Biochemist: How does a binder grip an exposed strand edge and a small greasy patch when both are ringed by charged side chains that would happily stay in water? That is the problem on our target, the phosphatase-like domain of a bacterial beta-lactamase hydrolase-like protein.

The target sequence is: MLNEQQINDQITIGGKPDANEIQNLKQRGFRTIVNLLTPDEPGYAGEEREVEDAGLTYASVPVSPDLLDDIAVARFTGAITSSDGPVAVHCKGGGRAGIMTLLHLAVNSGWTLQHALDEGEKMGVKIGPDSPYRAFFEDYMRRHSAGER

The starting nanobody is: QVQLVESGGGSVQAGGSLRLSCAASGYTDSIAIVGWFRQAPGKEREGVAALRTSSGTTYYADSVKGRFTVSLDNAKNTVYLQMNSLKPEDTALYYCAANLFEVSRRLSEKFYQYWGQGTQVTVSA

The two are predicted to dock like this:
């Protein structure tokens, strides 16, 4: 995948795979592809068929600035935890995949907001003050971090 | 959270019909797929039917195609399973399940996040 990065044993992130890249993910032992594109984005349509033809499970979890809320996080976590093996998470270029994965890891690990931002920097996740996702990210971490009392 | 409550189970003779209902509450606008599952005594739970809420597209196990119909009433947040031409083999505890994300394995229980408690269907010879 474009900008492909393995985050841990279960989660790899990247940009939108084509049909050949999807077949390669299968051969590498991936079990589920999680598509974060919204239905109106180029390349959303037709991916379910390509993923199923490769013998992988397809999950659709649309994410955009307007579609990022607690339900979107619940959808993402459900798609990750229900997979019986390694998951490939993609959007257009990997940015949204990185943000959603960082949120998931931070809550599961009980990270503070600052620790989550530091880990995001190591991952190359662009969640700076100008990101349209930053306000939600901070609010979600505040509500779910054990360190915020 | 999504809460699901099944109703409409009961006893019927072979060849008869029943309609199961699944009333949903909480995050109902966010449900992507609703499925019906069943577990017969001594058997594993199996997928029976599913419905994509966005398109109304339906999916069925081969064992029930042409006999069972799943439908959605958005106004009541209720999904129905119409079961016609019932056979003794259809005797099982029937579960409604829901998922907030679309997944291609729609009859696999593994991917469903929310479950009802089940309603018993008994079909006598």
């Amino acid at each position: 995948m474009l900008n492909e990065q393995q985050i841990n044993d279960q989660i790899t992130i990247g940009g939108k795979p084509d049909a050949n890249e999807i077949q390669n993910l299968k051969q590498r032992g991936f079990r589920t592809i999680v598509n974060l594109l919204t239905p109106d984005e180029p390349g959303y349509a037709g991916e379910e068929r390509e993923v199923e033809d490769a013998g992988l499970t397809y999950a659709s979890v649309p994410v955009s600035p307007d579609l990022l809320d607690d339900i979107a996080v619940a959808r993402f976590t459900g798609a990750i935890t229900s997979s019986d093996g390694p998951v490939a998470v993609h959007c257009k270029g990997g940015g949204r995949a990185g943000i959603m994965t960082l949120l998931h890891l931070a809550v599961n690990s009980g990270w503070t907001l600052q620790h989550a931002l530091d880990e995001g920097e190591k991952m190359g996740v662009k969640i700076g003050p100008d990101s349209p996702y930053r306000a939600f990210f901070e609010d979600y971490m505040r509500r779910h971090s054990a360190g915020e009392r | 959270q999504v809460q699901l409550v099944e109703s409409g189970g009961g006893s019927v003779q072979a060849g008869g019909s029943l309609r199961l209902s699944c009333a949903a509450s909480g995050y109902t606008d966010s449900i992507a797929i609703v499925g019906w599952f069943r577990q017969a005594p001594g058997k594993e739970r199996e997928g029976v039917a599913a419905l994509r809420t966005s398109s109304g597209t339906t999916y069925y196990a081969d064992s029930v195609k042409g006999r069972f119909t799943v439908s959605l009433d958005n106004a009541k947040n209720t999904v129905y399973l119409q079961m016609n031409s019932l056979k003794p083999e259809d005797t099982a505890l029937y579960y409604c399940a829901a998922n907030l994300f679309e997944v291609s394995r729609r009859l696999s229980e593994k991917f469903y996040q929310y479950w009802g408690q089940g309603t018993q269907v008994t079909v006598s010879a």

Structural biologist: It has to replace that water with well-matched contacts, here mostly from CDR3, which pairs with the strand and reaches the neighboring helices. All the structures and binding effects come from computation rather than measurement. Numbering runs sequentially along each chain, not by an antibody scheme.

Biochemist: What happens with E102D+S108N, both in CDR3?

Structural biologist: It is a predicted gain, and becomes the parent sequence on which we build. D102 keeps the backbone hydrogen bond to target S60 but sits near the like charge of target E48. Binder position 108 has no lasting contact either way, and binder Q113 loses its hydrogen bond to the backbone of target A74. These contacts don't explain the gain.

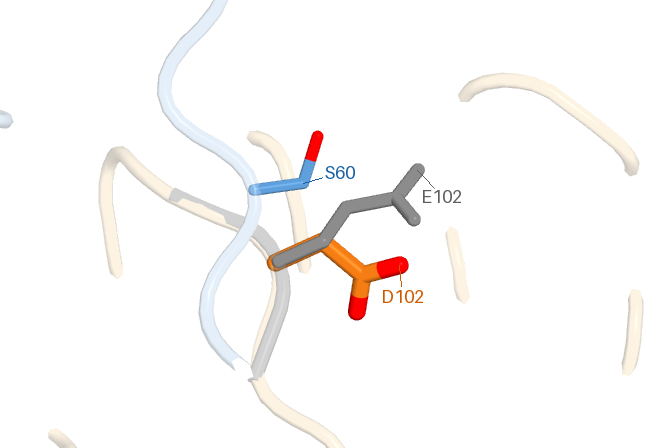
E102D beside target S60, with the old side chain gray, the new one orange and target residues blue. These views use one predicted model apiece and draw its polar contacts as dashes; the text follows the consensus of the predictions, so the two can differ.

Biochemist: And L100Y, earlier in that loop?

Structural biologist: A large predicted loss. Tyrosine keeps the backbone hydrogen bond to target R75 and adds packing against it, but binder F101 loses contact with target A59 and V61. The ring may unsettle its neighbor's fit.

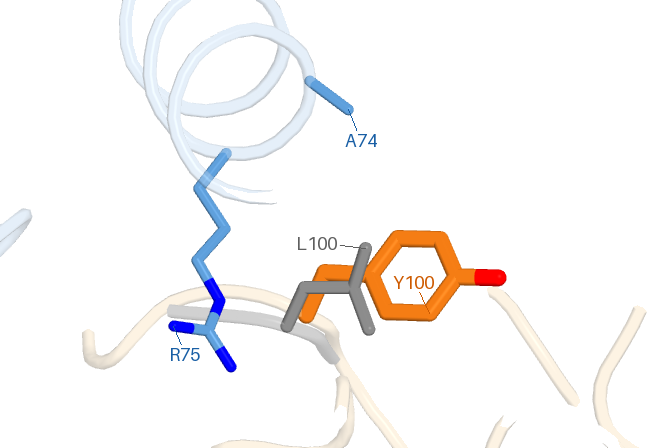
L100Y with target A74 and R75.

Biochemist: How does L100V+S104L fare?

Structural biologist: It gives a large predicted loss, and the nanobody can't be placed reliably. In the parent sequence, S104 nestles among target E48, E52 and Y58, hydrogen bonding to the Y58 backbone. Leucine might crowd that polar spot, but the valine could also be responsible.

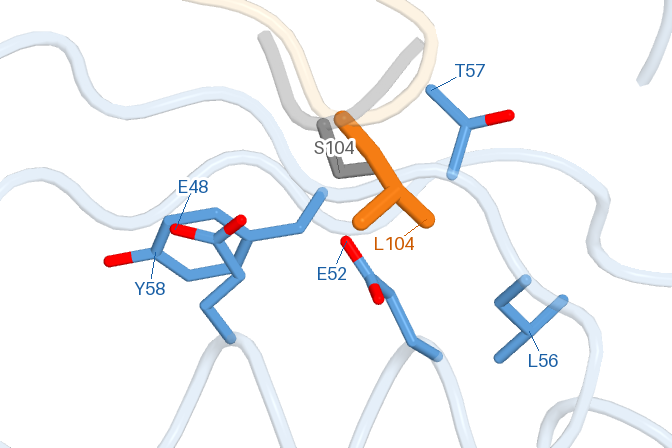
S104L laid onto the earlier design's pose, near target E48, E52 and Y58.

Biochemist: What about K110R, farther along CDR3?

Structural biologist: That brings a predicted gain and is carried forward. Lysine forms a salt bridge with target D84. Arginine instead lies against target S82 and D84 and hydrogen bonds to the backbones of target S82 and S83. Its broad guanidinium group, with several donors, probably suits the carbonyls at this helix end.

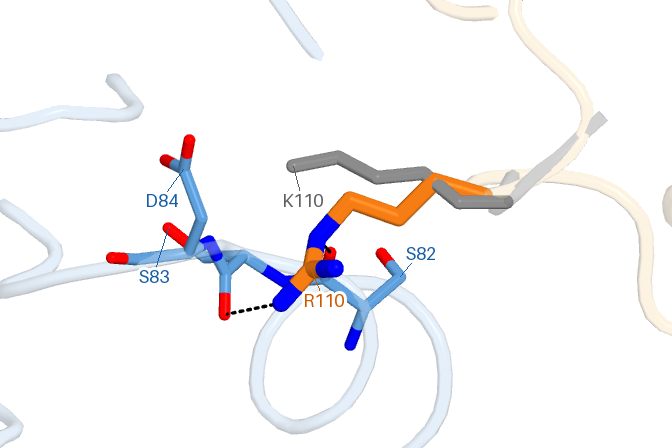
K110R with target S82, S83 and D84.

Biochemist: Suppose we combine CDR2 and CDR3 substitutions in S55D+D102L?

Structural biologist: The result is a predicted loss. Binder position 55 has no stable target contact before or after. L102 keeps the backbone bond to target S60 and removes the like charge near target E48, while binder R105 gains a hydrogen bond to target T57. That all looks harmless, so the contacts leave the loss unexplained.

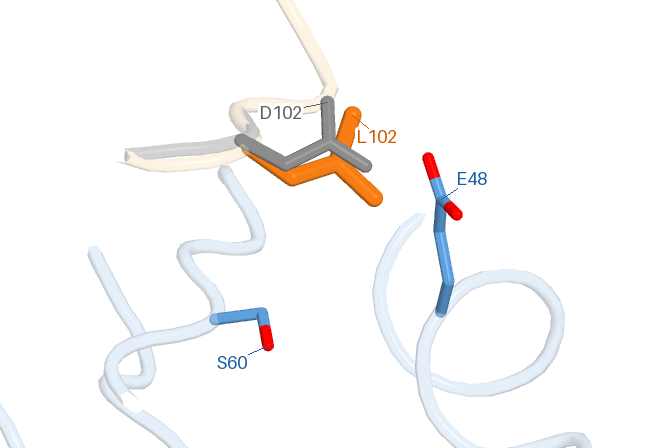
D102L with target E48 and S60.

Biochemist: What does L100M+F101E do?

Structural biologist: It causes a large predicted loss, with no dependable model of the complex. The parent's F101 covers target A59, V61, R75, G78 and A79, a largely nonpolar surface between strand and helix. Burying a carboxylate there would probably be costly, although its effect can't be separated from the methionine's.

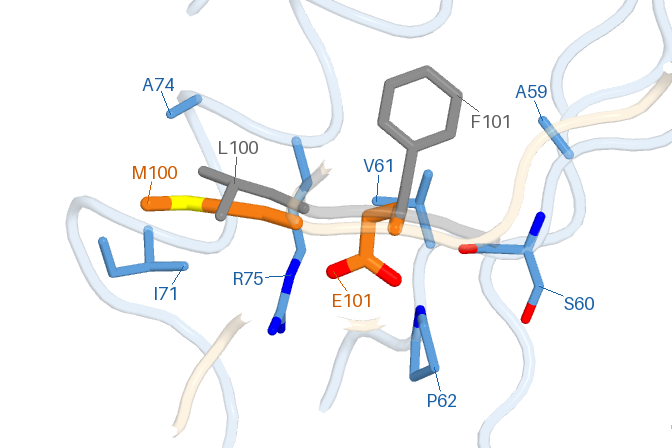
L100M+F101E laid onto the earlier design's pose, near target A59, V61 and R75.

Biochemist: And S55D+F111W?

Structural biologist: A predicted gain, so both enter the parent sequence. In CDR3, F111 touches target T57 and S82; tryptophan keeps those and extends to target T32, A79 and S83. Binder V103 also meets target A59. D55 still lacks a steady contact, so the larger ring is the plausible contributor, though this pair doesn't isolate it.

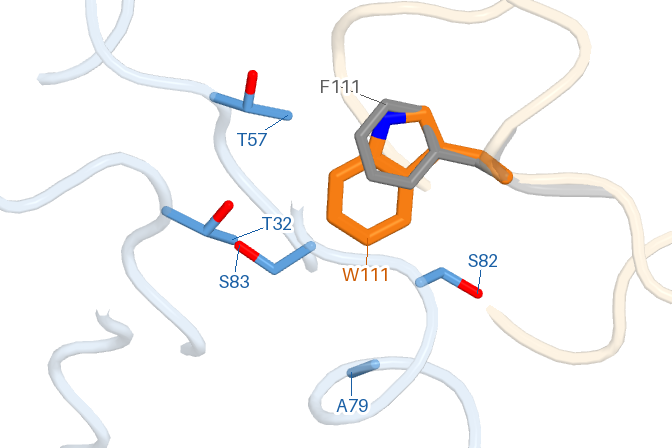
F111W with target T32, T57, A79, S82 and S83.

Biochemist: How about L100R?

Structural biologist: The predicted loss is large. The backbone bond to target R75 survives, but Y27 in the binder's CDR1 comes away from target I71. Since tyrosine also keeps that bond and fares badly, I infer that leucine's shape helps position the surrounding binder residues.

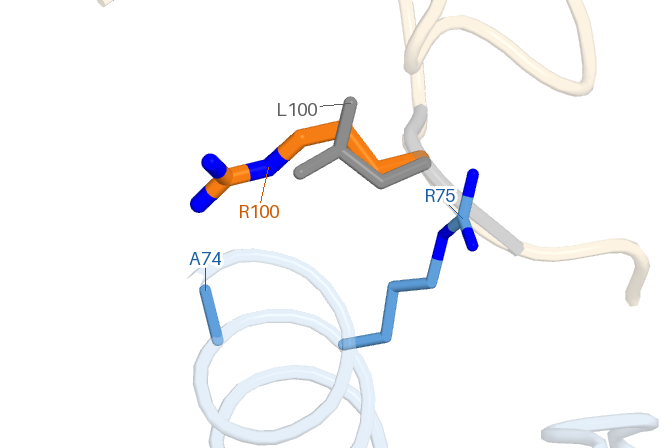
L100R with target A74 and R75.

Biochemist: What if D102K reverses the charge there?

Structural biologist: That is a predicted loss. Lysine retains the backbone bond to target S60 and adds packing there, and binder R52 gains a salt bridge to target E48. However, binder V103, S104 and R105 lose packing against target A59, E48 and E52, respectively. The loop's overall fit may matter more than relieving one repulsion.

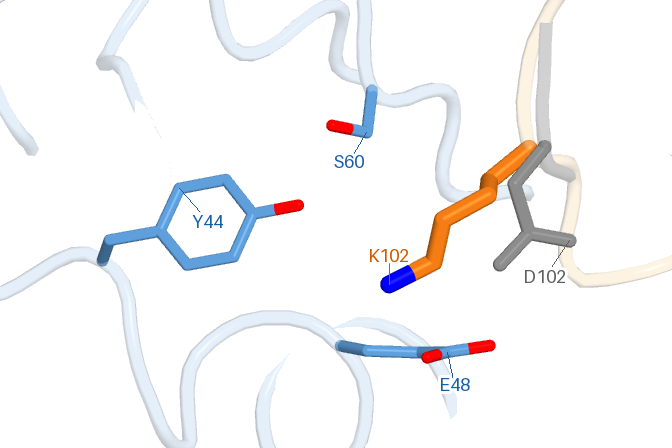
D102K with target Y44, E48 and S60.

Biochemist: And R105G, in the middle of CDR3?

Structural biologist: Essentially no predicted change, so the parent sequence stays. Arginine rests against target E52 and T57 and forms a salt bridge with E52, whereas glycine only grazes T57. Binder R110 also loses packing with target S82. Perhaps the salt bridge earns little more than it costs to desolvate and immobilize the arginine.

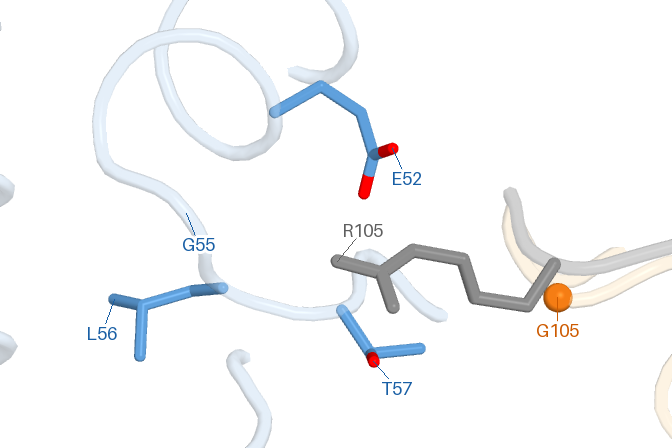
R105G with target E52, G55, L56 and T57.

Biochemist: Where does R110N+W111F land?

Structural biologist: At a predicted loss. Asparagine hardly reaches target S82, giving up arginine's hydrogen bond there and its contact with target D84. Phenylalanine covers only target T57 and S82, and binder V103 and R105 lose packing too. Reduced reach at either substituted position could account for it.

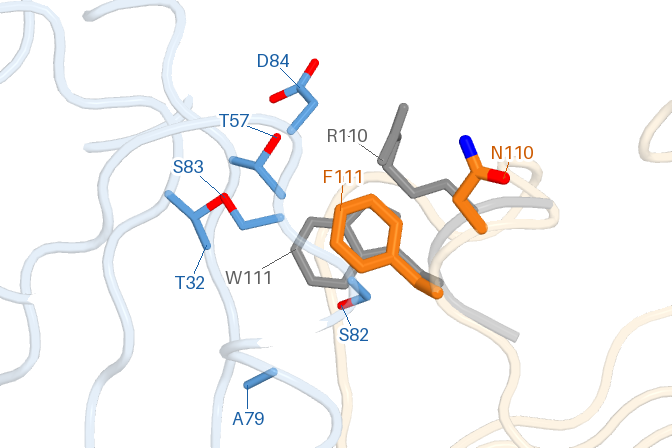
R110N+W111F with target T32, T57, S82 and D84.

Biochemist: Does F101Y make a difference?

Structural biologist: Predicted binding is about level, and F101 stays. Tyrosine covers the same five target residues and adds hydrogen bonds to the backbones of target G78 and A79, while the backbone of binder R110 gains one to target S82. The new bonds may merely repay the hydroxyl's lost water.

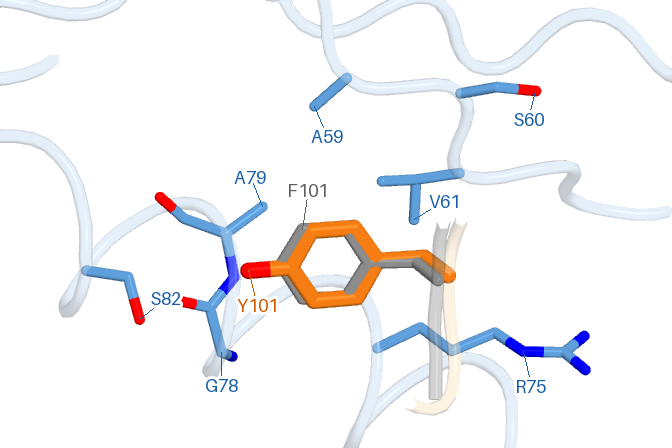
F101Y with target A59, V61, R75, G78 and A79.

Biochemist: What comes of the variant S104N+R106E?

Structural biologist: A predicted loss. N104 keeps hydrogen bonds to target E52 and Y58 and adds one to the backbone of target L56, but no longer packs against target E48 or E52. E106 replaces a salt bridge to target E48 with a like-charge encounter. Other contacts rearrange, with binder R52 now bridging to that glutamate. Repulsion is a reasonable suspect, but so is asparagine's extra bulk.

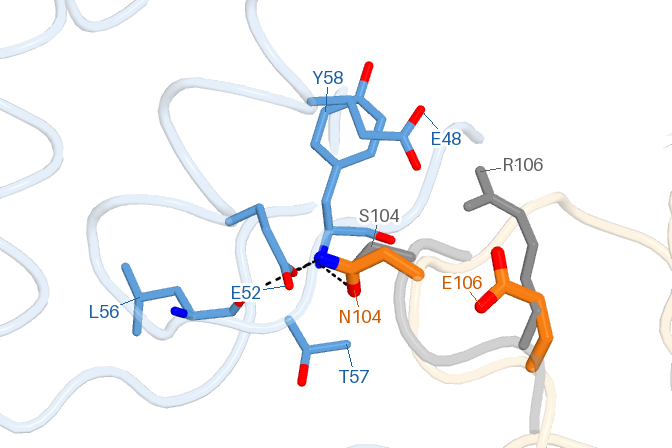
S104N+R106E with target E48, E52, L56 and Y58.

Biochemist: And R105L+W111T?

Structural biologist: This variant shows a large predicted loss. Leucine keeps contact with target T57 but not E52, and threonine reduces tryptophan's broad footprint to a brush with target S82. Binder V103 also leaves target A59, and binder S104 loses its hydrogen bond to target E52. Since glycine is tolerated at 105, I suspect the missing ring, without being able to clear leucine.

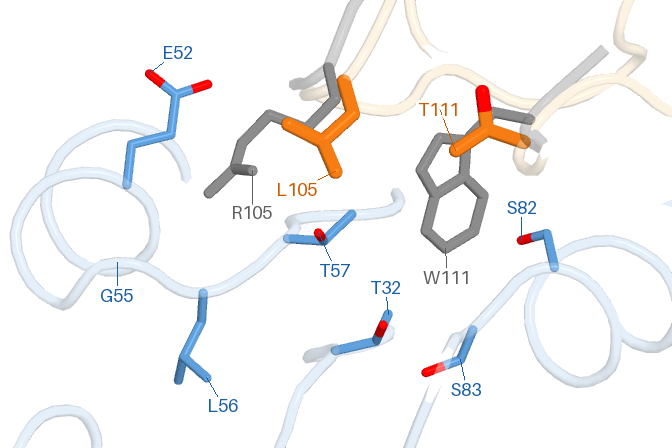
R105L+W111T with target T32, E52, T57 and S82.

Biochemist: How does R105K compare?

Structural biologist: It is predicted to be roughly neutral and isn't carried forward. Lysine preserves the salt bridge to target E52 and the contact with target T57. Given the glycine result, that doesn't show the charge is needed.

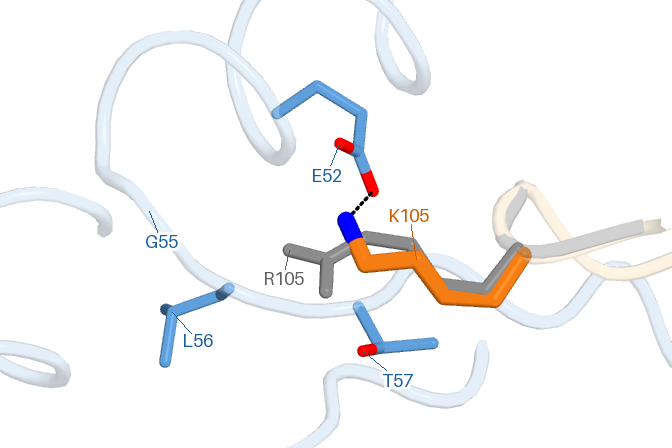
R105K with target E52, G55, L56 and T57.

Biochemist: And R105Y?

Structural biologist: There is a predicted loss. Tyrosine only skims target L56 and T57, the salt bridge disappears, and binder S104 loses its hydrogen bond to target E52. Glycine also lacks the bridge, so the likelier problem is a rigid ring disturbing the neighboring contacts.

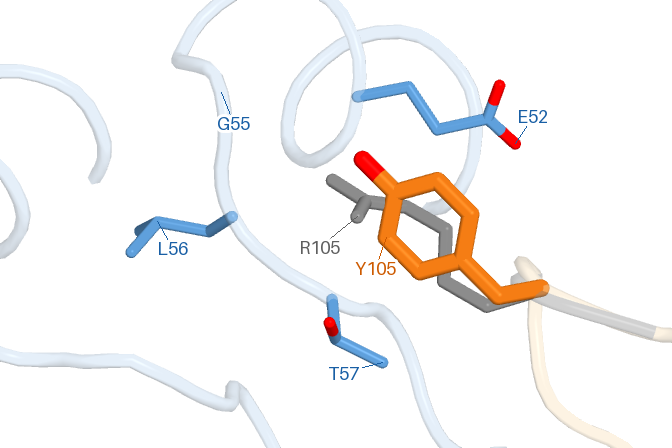
R105Y with target E52, G55, L56 and T57.

Biochemist: Which design comes out best overall?

Structural biologist: The one carrying S55D+E102D+S108N+K110R+F111W, a large predicted gain over the start with a confidently modelled interface. D55 and N108 arrive alongside other substitutions, so their own value is unknown.

Its sequence is: QVQLVESGGGSVQAGGSLRLSCAASGYTDSIAIVGWFRQAPGKEREGVAALRTSDGTTYYADSVKGRFTVSLDNAKNTVYLQMNSLKPEDTALYYCAANLFDVSRRLNERWYQYWGQGTQVTVSA

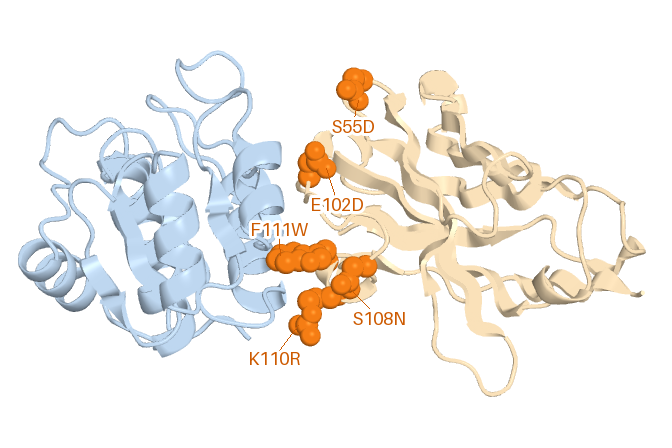
The whole final complex, with the target pale blue, the binder pale orange and side chains that differ from the start as orange spheres.

Biochemist: So what does this target want from a binder?

Structural biologist: The predictions favor a CDR3 whose backbone pairs with target S60 and Y58 through positions 102 and 104, flanked by two aromatic groups. One is phenylalanine or tyrosine at 101, over the patch around target A59 and A79. The other is tryptophan at 111, spanning target T32, T57 and S82. They also favor arginine at binder 110 for the helix end, leucine at 100 and aspartate at 102. A small polar residue at 104 and a positive one at 106, facing target E48, look preferable, though that evidence comes from paired substitutions.

Binder position 105 accepts arginine, lysine or glycine. The predictions argue against tyrosine there, tyrosine or arginine at 100, and lysine at 102. Less directly, they discourage an acid at 101 or 106, extra bulk at 104, and shorter side chains at 110 and 111.